Mutating an antibody Fv against 4-carboxymuconolactone decarboxylase

The target is 4-carboxymuconolactone decarboxylase from Pseudomonadota: MPSQKYETGMRRRRQILGDAYVDAALKASTDLTAPFQELVAEYVWGTIWSREGLDERTRNLINVALMVAMNRPHELQLYIKARHQTGAKLEEISETILQTAVYCGVPAALEAFKEFNAVVESEKAS

The starting Fv, with heavy and light chains each numbered sequentially: VH: QVQLVQSGAEVKKPGSSVKVSCKASGYTFTGYLMHWVRQAPGQGLEWIGYIRPLNGEIEYNQNFKDKATITADESTNTAYMELSSLRSEDTAFYFCARSEDGALYWGQGTTVTVSS VL: DIQLTQSPSSLSASVGDRVTMSCKSSQSLSSSNSPSVPFAWYQQKPGKAPKLLIYWADILESGVPSRFSGSGSGTDFTLTISSLQPEDIATYYCHQKGRGLTFGGGTKLEIK

Co-folded model of the target and the binder:
């Protein structure tokens, strides 16, 4: 039976990232990768994101910066889209990416702004 | 085990003030919001405001912004709510509540009675 | 500014009955079919603090009897007691978290 932390973690994960993303991640899971999905649900969403020391907006901006620094363009787009749930503004995400130009380098921020623009354009088409 | 222990009942005269305390234990005090809620006799629940103890961020229900002052002391794991210029309609139960995952975990409540 | 409307305001039922009460939000709390909404139900007995029953719309709090269940999404939420017990006499409140807290007006449950 799934743990209570898994259940609450999955509710938070869906709230922040959306059902379509989470459904796709679970559909792609296999017996060999299922323990990783459990770890994500319990550790990331059920434990860390359930805390209120920082608000969800702040956690979103931190993750944007981390995805730029780690060069994770797919996850970067995911956390830009997550702003609709966390309350982060596009302007705040832009400022966060600008901050990374100083510490991660201009080329990293340039690629991050390409992903930023891609998300904005895709949302205009909706 | 999460515990919120509130200060004792208060009987006050109109025009005075009262400060209710809420001592937290069983969790990291700075990791969660602390809310205050009022319940007038025979009435429903009415949100007063919250504090984020880690950085001191406070939000008030607009109806209480000139009535209530919320503070926290990290060194004692205690939240406070002060009500000023008390009137008879301020007679109520006052609860602190710690939030987590969209749920509330409540203190035992403090009765404040305002009478002349 | 979200408002929660509970109905009925009072309810009378017999021991063993299935009891259902409603909470409606003035705005959708989720655009998803998922019960991924920070929505909770509380039981309050006279002179006592509210007690958490259900959170995330349908997750039962630890130690709460399994006869309690929650459901709903969007604007409509329901608390169900599958077989009413004498100790279930109380007022029940729905609650949602946004920037602040919003509570429903309560449903008072009595035993016939």
């Amino acid at each position: 039976m799934p743990s209570q932390k898994y259940e609450t973690g999955m509710r938070r994960r869906r709230q922040i990232l959306g059902d379509a993303y989470v459904d796709a991640a679970l559909k792609a899971s296999t017996d060999l990768t299922a323990p990783f999905q459990e770890l994500v649900a319990e550790y990331v969403w059920g434990t860390i994101w359930s805390r209120e020391g920082l608000d969800e907006r702040t956690r979103n901006l931190i993750n944007v910066a981390l995805m730029v620094a780690m060069n994770r363009p797919h996850e970067l787009q995911l956390y830009i889209k997550a702003r609709h749930q966390t309350g982060a503004k596009l302007e705040e995400i832009s400022e966060t990416i600008l901050q990374t130009a100083v510490y991660c380098g201009v080329p990293a921020a340039l690629e991050a702004f390409k992903e930023f623009n891609a998300v904005v354009e895709s949302e205009k088409a909706s | 085990q999460v515990q919120l222990v509130q200060s004792g009942a208060e009987v006050k005269k109109p025009g005075s003030s009262v400060k209710v305390s809420c001592k937290a234990s069983g969790y990291t005090f700075t990791g969660y919001l602390m809310h205050w809620v009022r319940q007038a006799p025979g009435q429903g629940l009415e949100w007063i405001g919250y504090i984020r103890p880690l950085n001191g961020e406070i939000e008030y229900n607009q109806n209480f912004k000139d009535k209530a002052t919320i503070t926290a002391d990290e060194s004692t794991n205690t939240a406070y709510m002060e009500l000023s210029s008390l009137r008879s309609e301020d007679t109520a139960f006052y609860f602190c509540a710690r939030s987590e995952d969209g749920a509330l975990y409540w203190g035992q409540g403090t009765t404040v009675t305002v009478s002349s | 500014d979200i408002q929660l409307t509970q109905s009925p305001s009072s309810l009378s039922a017999s021991v063993g009955d299935r009891v259902t009460m409603s909470c409606k939000s003035s705005q959708s709390l989720s655009s998803s079919n998922s019960p991924s909404v920070p929505f909770a139900w509380y039981q309050q007995k006279p002179g006592k603090a509210p007690k958490l029953l259900i959170y995330w719309a349908d997750i039962l709090e630890s130690g709460v009897p399994s006869r309690f269940s929650g459901s709903g999404s969007g604007t409509d939420f329901t608390l169900t007691i599958s077989s009413l017990q004498p100790e279930d006499i109380a007022t029940y409140y729905c609650h949602q978290k946004g920037r602040g807290l919003t509570f429903g007006g309560g449903t008072k449950l009595e035993i016939k």

All structures and binding effects described here are computed, not measured.

The first variant, light P35A in CDR-L1, is predicted to improve binding. The backbone of light Pro35 hydrogen bonds to target Arg11, whereas that of Ala35 bonds to target Asp19. Replacing proline frees a backbone NH and loosens the chain, which may let the loop settle more comfortably against the target. This variant becomes the reference, the best design so far and the base for further mutations.

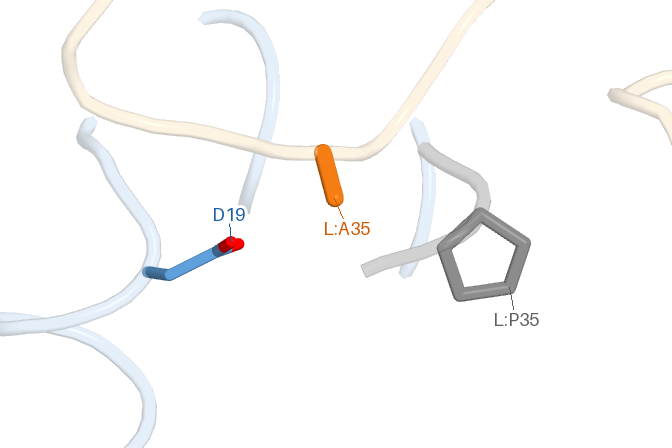
Light P35A near target Asp19, with the old binder laid onto the new pose; the old side chain is gray, the new one orange and the target blue. These views use one predicted model apiece and draw its polar contacts as dashes; the description keeps to bonds found in a majority of the models.

Combining light A35G with light E61Y leaves predicted binding about the same. Light Gly35 keeps the backbone hydrogen bond to target Asp19, which needs no side chain. In CDR-L2, light Glu61 has no steady partner on the target, and the tyrosine only grazes target Gln4. The reference stays as it is.

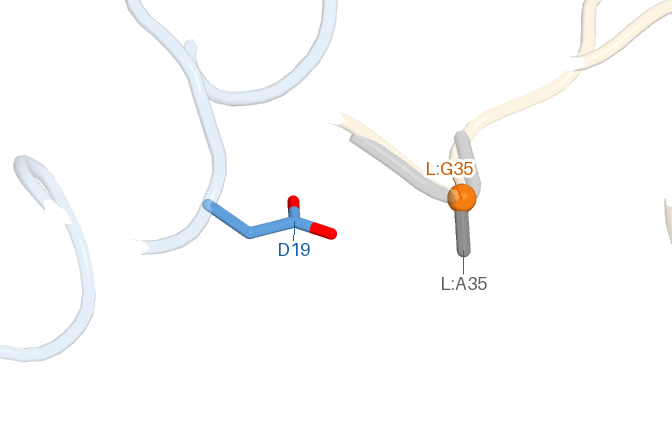
Light A35G beside target Asp19.

Next come heavy Y32E, R52H and D101M together with light L60M, a set predicted to weaken binding severely. In the reference, heavy Tyr32 rests against target Arg51, heavy Arg52 bonds to the backbone of target Glu52 and contacts Asp55, and heavy Asp101 forms a salt bridge with target Arg12. The backbone of light Leu60 bonds to target Gln4. The variant cannot be placed reliably on the target, so its contacts are unknown. Disturbing all three heavy CDRs at once may be too much, but no single mutation can be blamed.

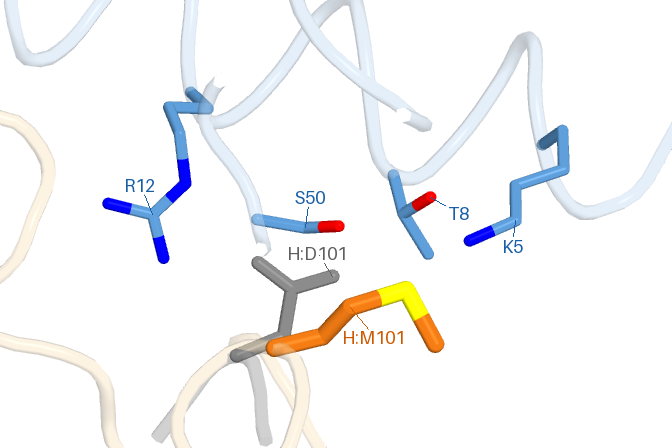
Heavy D101M, with the variant laid onto the earlier design's pose, among target Lys5, Thr8, Arg12 and Ser50.

A variant with light S31L, S34G, A35G and P38F, all in CDR-L1, comes out ahead in the prediction. Light Ser31 only skims target Gln85, while Leu31 lies against target Gln15. Light Phe38, like the proline before it, just reaches that same Gln15. The two glycines give up the hydrogen bonds from light Ser34 to the target's Arg14 backbone and Asp19, and from light Ala35 to Asp19.

Their neighbors take over: light Asn33 now bonds to the backbone of target Gln15, and light Ser36 leaves target Arg11 to bond to Gln15 through its own backbone. Farther away, heavy Asp101 gains contact with target Ser50, and light Lys97 loses its salt bridge to target Glu52. A more flexible loop plausibly fits better around this end of the target helix, though the credit belongs to the four mutations as a group. All four enter the reference.

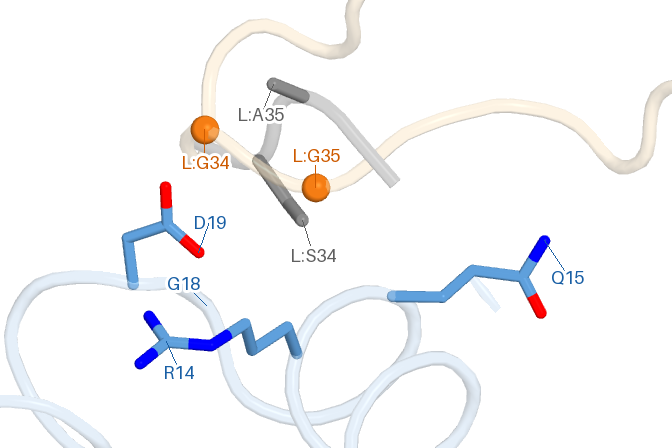
Light S34G and A35G with target Arg14, Gln15, Gly18 and Asp19.

Light V37I is predicted to be harmless, with no real gain. Valine and isoleucine both make only glancing contact with target Gln15, so the extra carbon seems to have little to press against. The reference keeps valine.

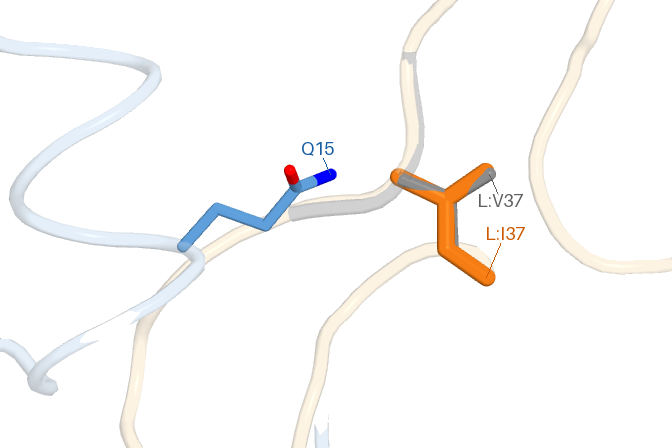
Light V37I next to target Gln15.

Pairing light V37T with light I59Q is predicted to impair binding. Light Thr37 stays at the fringe of target Gln15, as valine does. Light Ile59, however, lies against target Glu7 and Arg11, and glutamine retains only Glu7. Light Trp56 also loses its contact with target Gln15, and light Leu60 its backbone bond to target Gln4. Isoleucine may suit the nonpolar stems of those charged target side chains better than glutamine does, although the threonine could contribute too. Neither mutation is kept.

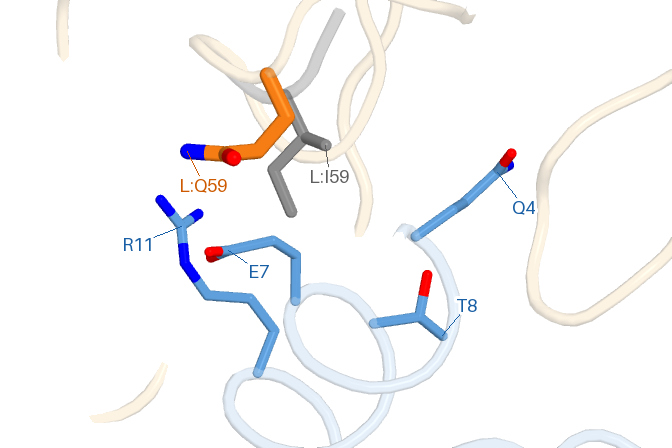
Light I59Q with target Gln4, Glu7, Thr8 and Arg11.

With light G34Q and D58W, the design falls far behind in the prediction. Light Asp58 forms a salt bridge with target Arg11; tryptophan can lean on the arginine but cannot balance its charge. Light residue 34 trades a faint contact with target Asp19 for one with target Gly87. Meanwhile light Asn33 loses its hydrogen bonds to the target backbone at Gln15 and Asp19, along with its packing against Gly18. New contacts from light Ser36 to target Gln15 and Glu56 apparently do not compensate. The lost charge pair, the shifted loop or both could be responsible.

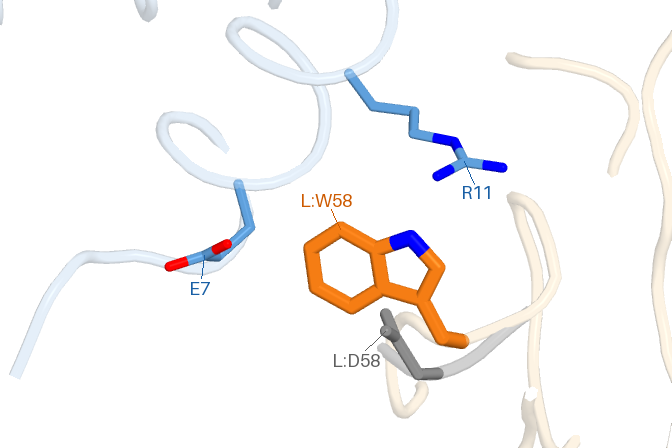
Light D58W beside target Glu7 and Arg11.

Heavy E57D, in CDR-H2, makes little difference to predicted binding. Heavy Glu57 sits close to target Asp55, and so does the shorter aspartate. Two negative charges remain neighbors, so any repulsion presumably persists, and the reference is unchanged.

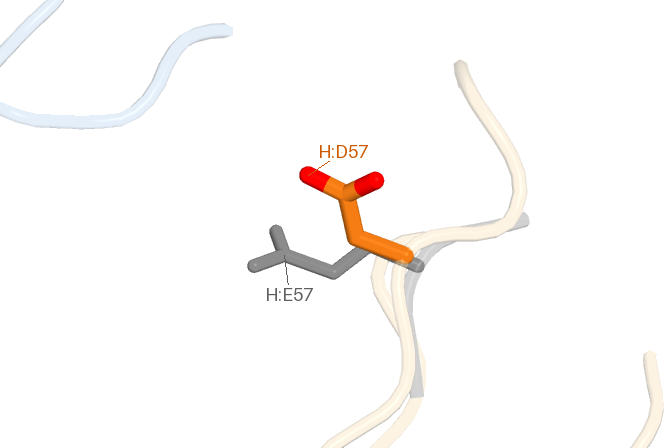
Heavy E57D, with no target residue near enough to draw.

Light N33S is predicted to weaken binding. Light Asn33 engages target Gln15, Gly18 and Asp19, while serine makes no lasting contact. Light Leu31 also comes away from target Gln15, and light Ser36 exchanges its backbone bond to that residue for other contacts with target Arg12 and Gln15. Because this mutation comes alone, it suggests that the longer amide side chain of asparagine helps hold the loop in place. Asparagine stays.

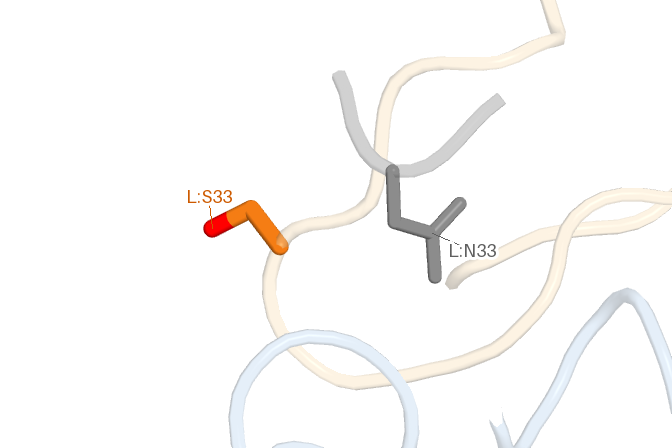
Light N33S, with the old binder laid onto the new pose and no target residue near enough to draw.

Heavy T28V, Y32S and L33F plus light L60R are predicted to be very harmful. In the reference, heavy Thr28 is marginal to target Arg51, heavy Tyr32 packs against that arginine, and heavy Leu33 meets target Glu52 through both packing and a backbone hydrogen bond. Light Leu60 supplies its backbone bond to target Gln4. The variant yields no trustworthy arrangement of the complex. Shrinking one CDR-H1 side chain while enlarging the next might spoil the fit, but there are no new contacts to check this against, and the set is dropped.

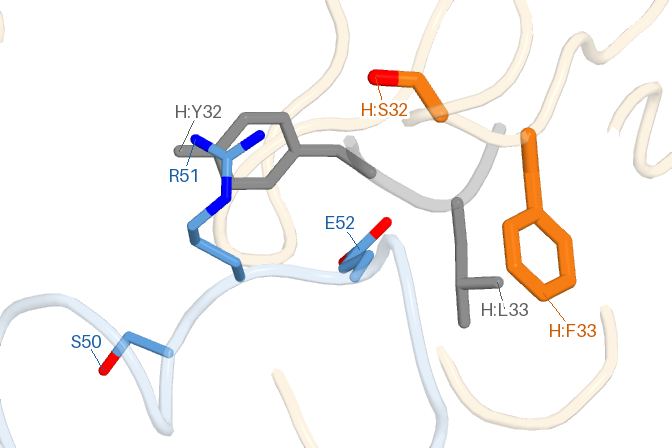
Heavy Y32S and L33F with target Ser50, Arg51 and Glu52.

Heavy S99L with light F38Y comes out about level in the prediction. Leucine cannot make the hydrogen bond that heavy Ser99 offers target Glu52, while light Tyr38 adds one to target Arg12 and sits more firmly against Gln15. Heavy Arg52 gains a salt bridge to target Glu52, and light Ser36 contacts target Arg11. Against that, heavy Tyr32 loses its packing on target Arg51, heavy Leu33 its backbone bond to target Glu52, and heavy Asp101 its salt bridge to target Arg12. Gains and losses appear to cancel, and the reference stands.

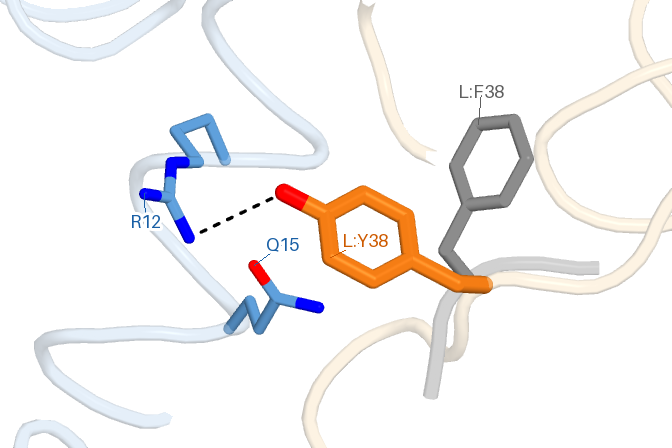
Light F38Y with target Arg12 and Gln15.

For light L31N, predicted binding is essentially unchanged. The leucine's packing against target Gln15 gives way to a hydrogen bond from asparagine to target Gln85. Light Ser36 drops its backbone bond to target Gln15 and contacts target Arg11. This looks like an even trade of nonpolar for polar contact, and leucine is retained.

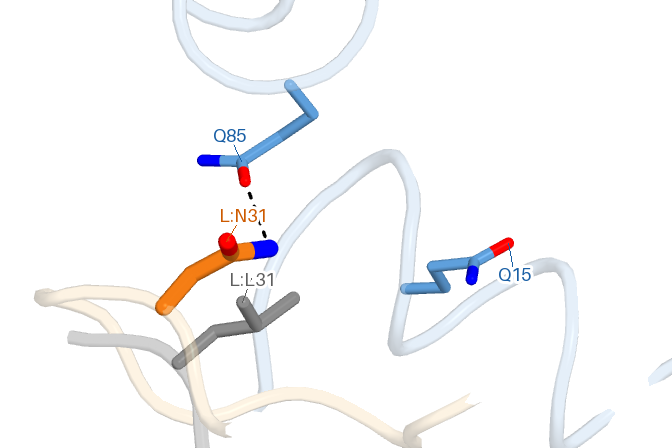
Light L31N with target Gln15 and Gln85.

Light Y55T together with light E61Y is predicted to strengthen binding. Light Tyr55, a framework residue, hydrogen bonds to target Gln4 and rests on Thr8, whereas threonine hardly reaches Thr8. Light residue 61 only brushes target Gln4, before and after. These local contacts do not explain the gain, but new ones appear in CDR-H3: heavy Glu100 packs against and hydrogen bonds to target Ser50, and heavy Asp101 bonds to the same serine backbone to backbone.

Removing a bulky ring may let the Fv settle so that CDR-H3 comes closer. However, Y55T is not tested alone, and the earlier neutral result with E61Y comes from a different background. Both mutations join the reference.

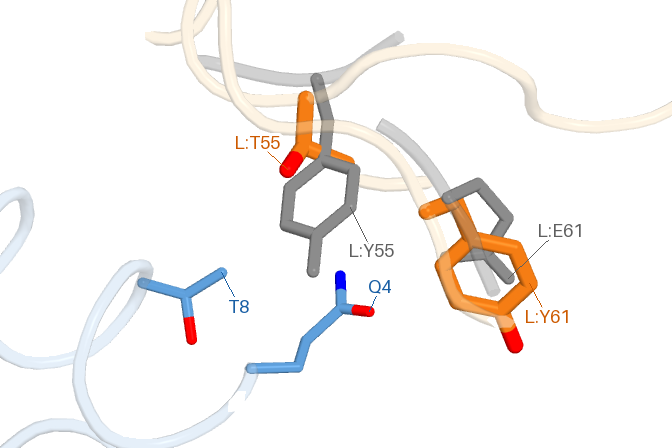
Light Y55T and E61Y near target Gln4 and Thr8.

Light F38Q comes out behind this new reference in the prediction. Phenylalanine makes slight contact with target Gln15, and glutamine with target Arg12 and Gln15. Light Asn33, Ser36 and Tyr61 pick up packing against target Gln85, Arg11 and Gln4, respectively, but the newly gained links from heavy Glu100 and Asp101 to target Ser50 disappear. Since tyrosine is tolerated at light 38 in an earlier pair, an aromatic ring here may support the binding geometry indirectly. Phenylalanine stays.

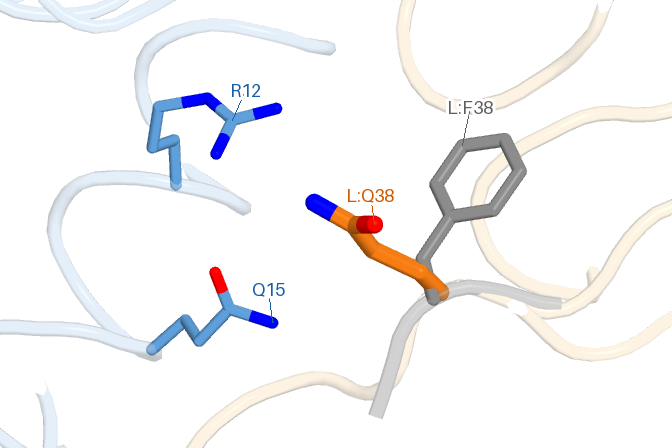
Light F38Q with target Arg12 and Gln15.

The pair light G34S and D58S is predicted to impair binding greatly. Light Ser34 gains a hydrogen bond to the backbone of target Arg14, where glycine only skirts Asp19, and light Ser58 replaces the salt bridge to target Arg11 with a hydrogen bond. Target Gln15 loses the packing of light Leu31 and the bonds from light Asn33 and Ser36. Both serines find partners, yet the surrounding network frays. As before, the effects of these two positions cannot be separated, and neither mutation is adopted.

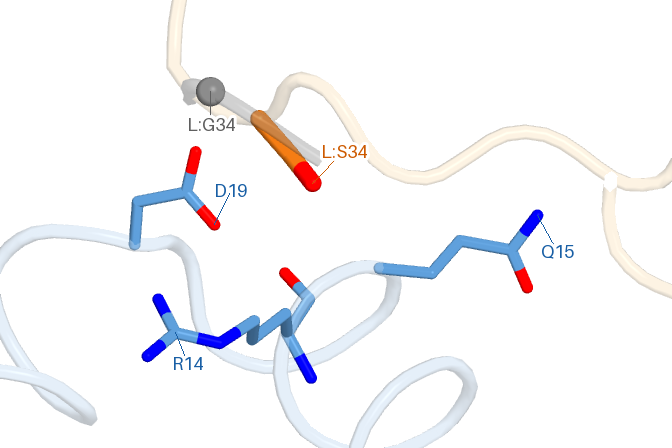
Light G34S with target Arg14, Gln15 and Asp19.

Heavy Y32F with light S62L is predicted to be neutral. Heavy Phe32 lies against target Arg51 as tyrosine does, suggesting that the hydroxyl is dispensable. Light residue 62 bonds to target Gln4 through its backbone with either side chain. Heavy Glu100 loses its packing on target Ser50 at no evident net cost, and the reference remains.

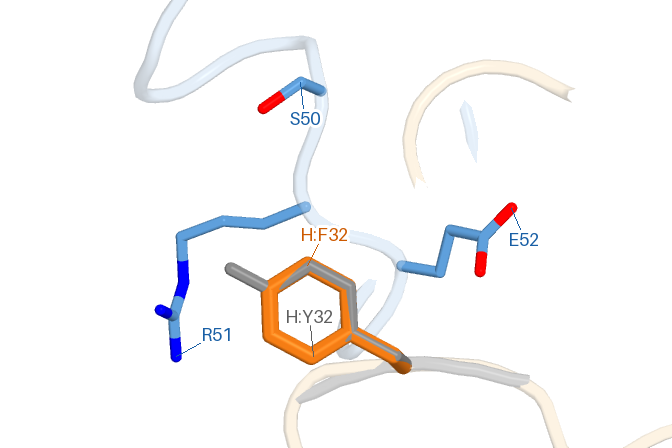
Heavy Y32F beside target Ser50, Arg51 and Glu52.

Light G34A is predicted to weaken binding sharply. Glycine's faint contact with target Asp19 vanishes, and neighboring light Asn33 loses its hold on target Gln15, Gly18 and Asp19. The loop makes other hydrogen bonds, from light Ser36 to target Gln15 and Glu56 and from the light Val37 backbone to target Gln15. Such a large effect from one methyl group suggests that this version of the loop needs a turn or a tight fit that only glycine allows. That would also fit the variants that replace light Gly34 with glutamine or serine. Glycine is kept.

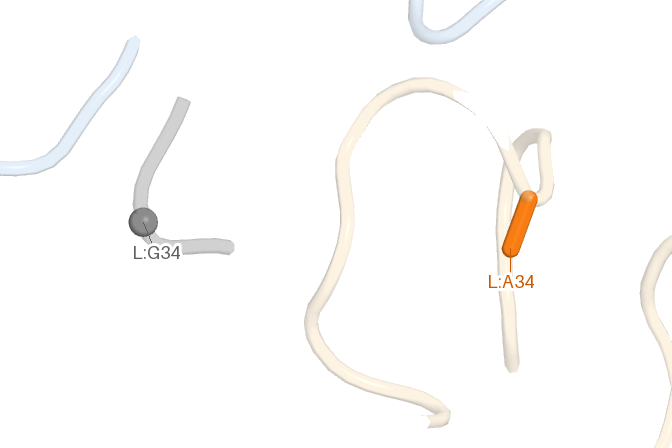
Light G34A, with the old binder laid onto the new pose and no target residue within drawing distance.

The best design overall is the reference carrying light S31L, S34G, P35G (by way of alanine), P38F, Y55T and E61Y, with the heavy chain unchanged. It is predicted to bind far better than the starting Fv, and its interface is modelled with confidence.

Its sequence is: VH: QVQLVQSGAEVKKPGSSVKVSCKASGYTFTGYLMHWVRQAPGQGLEWIGYIRPLNGEIEYNQNFKDKATITADESTNTAYMELSSLRSEDTAFYFCARSEDGALYWGQGTTVTVSS VL: DIQLTQSPSSLSASVGDRVTMSCKSSQSLSLSNGGSVFFAWYQQKPGKAPKLLITWADILYSGVPSRFSGSGSGTDFTLTISSLQPEDIATYYCHQKGRGLTFGGGTKLEIK

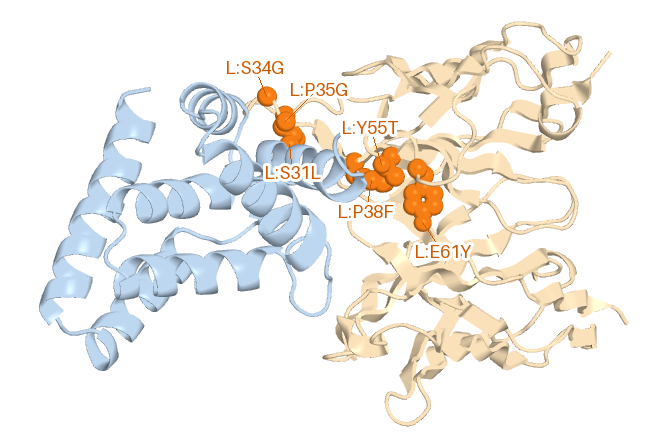
The final complex, with the target in pale blue, the binder in pale orange and side chains that differ from the start as orange spheres.

The predictions favor a binder that holds two patches of this target. Along the helix from target Gln4 to Gln15, the favored design uses a large aromatic at light Trp56 across target Thr8, Arg11, Arg12 and Gln15, and a nonpolar side chain at light Ile59. Acidic light Asp58 and heavy Asp101 pair with target Arg11 and Arg12, though neither salt bridge is tested alone. Where the helix runs into target Gly18 and Asp19, single mutations give the clearest preferences: asparagine at light 33 to reach the target backbone and glycine at light 34, apparently to shape the turn. An aromatic ring is favored at light 38, while light 31 accepts leucine or asparagine.

On the target loop from Ser50 to Asp55, the predictions favor backbone hydrogen bonds from heavy Gly31, Leu33 and Asp101, an aromatic ring at heavy 32 against target Arg51, and polar contacts from heavy Arg52 and Glu100. They argue against changing several of these heavy-chain contacts at once, shortening light Asn33, or giving light Gly34 a side chain, however little that glycine itself touches the target.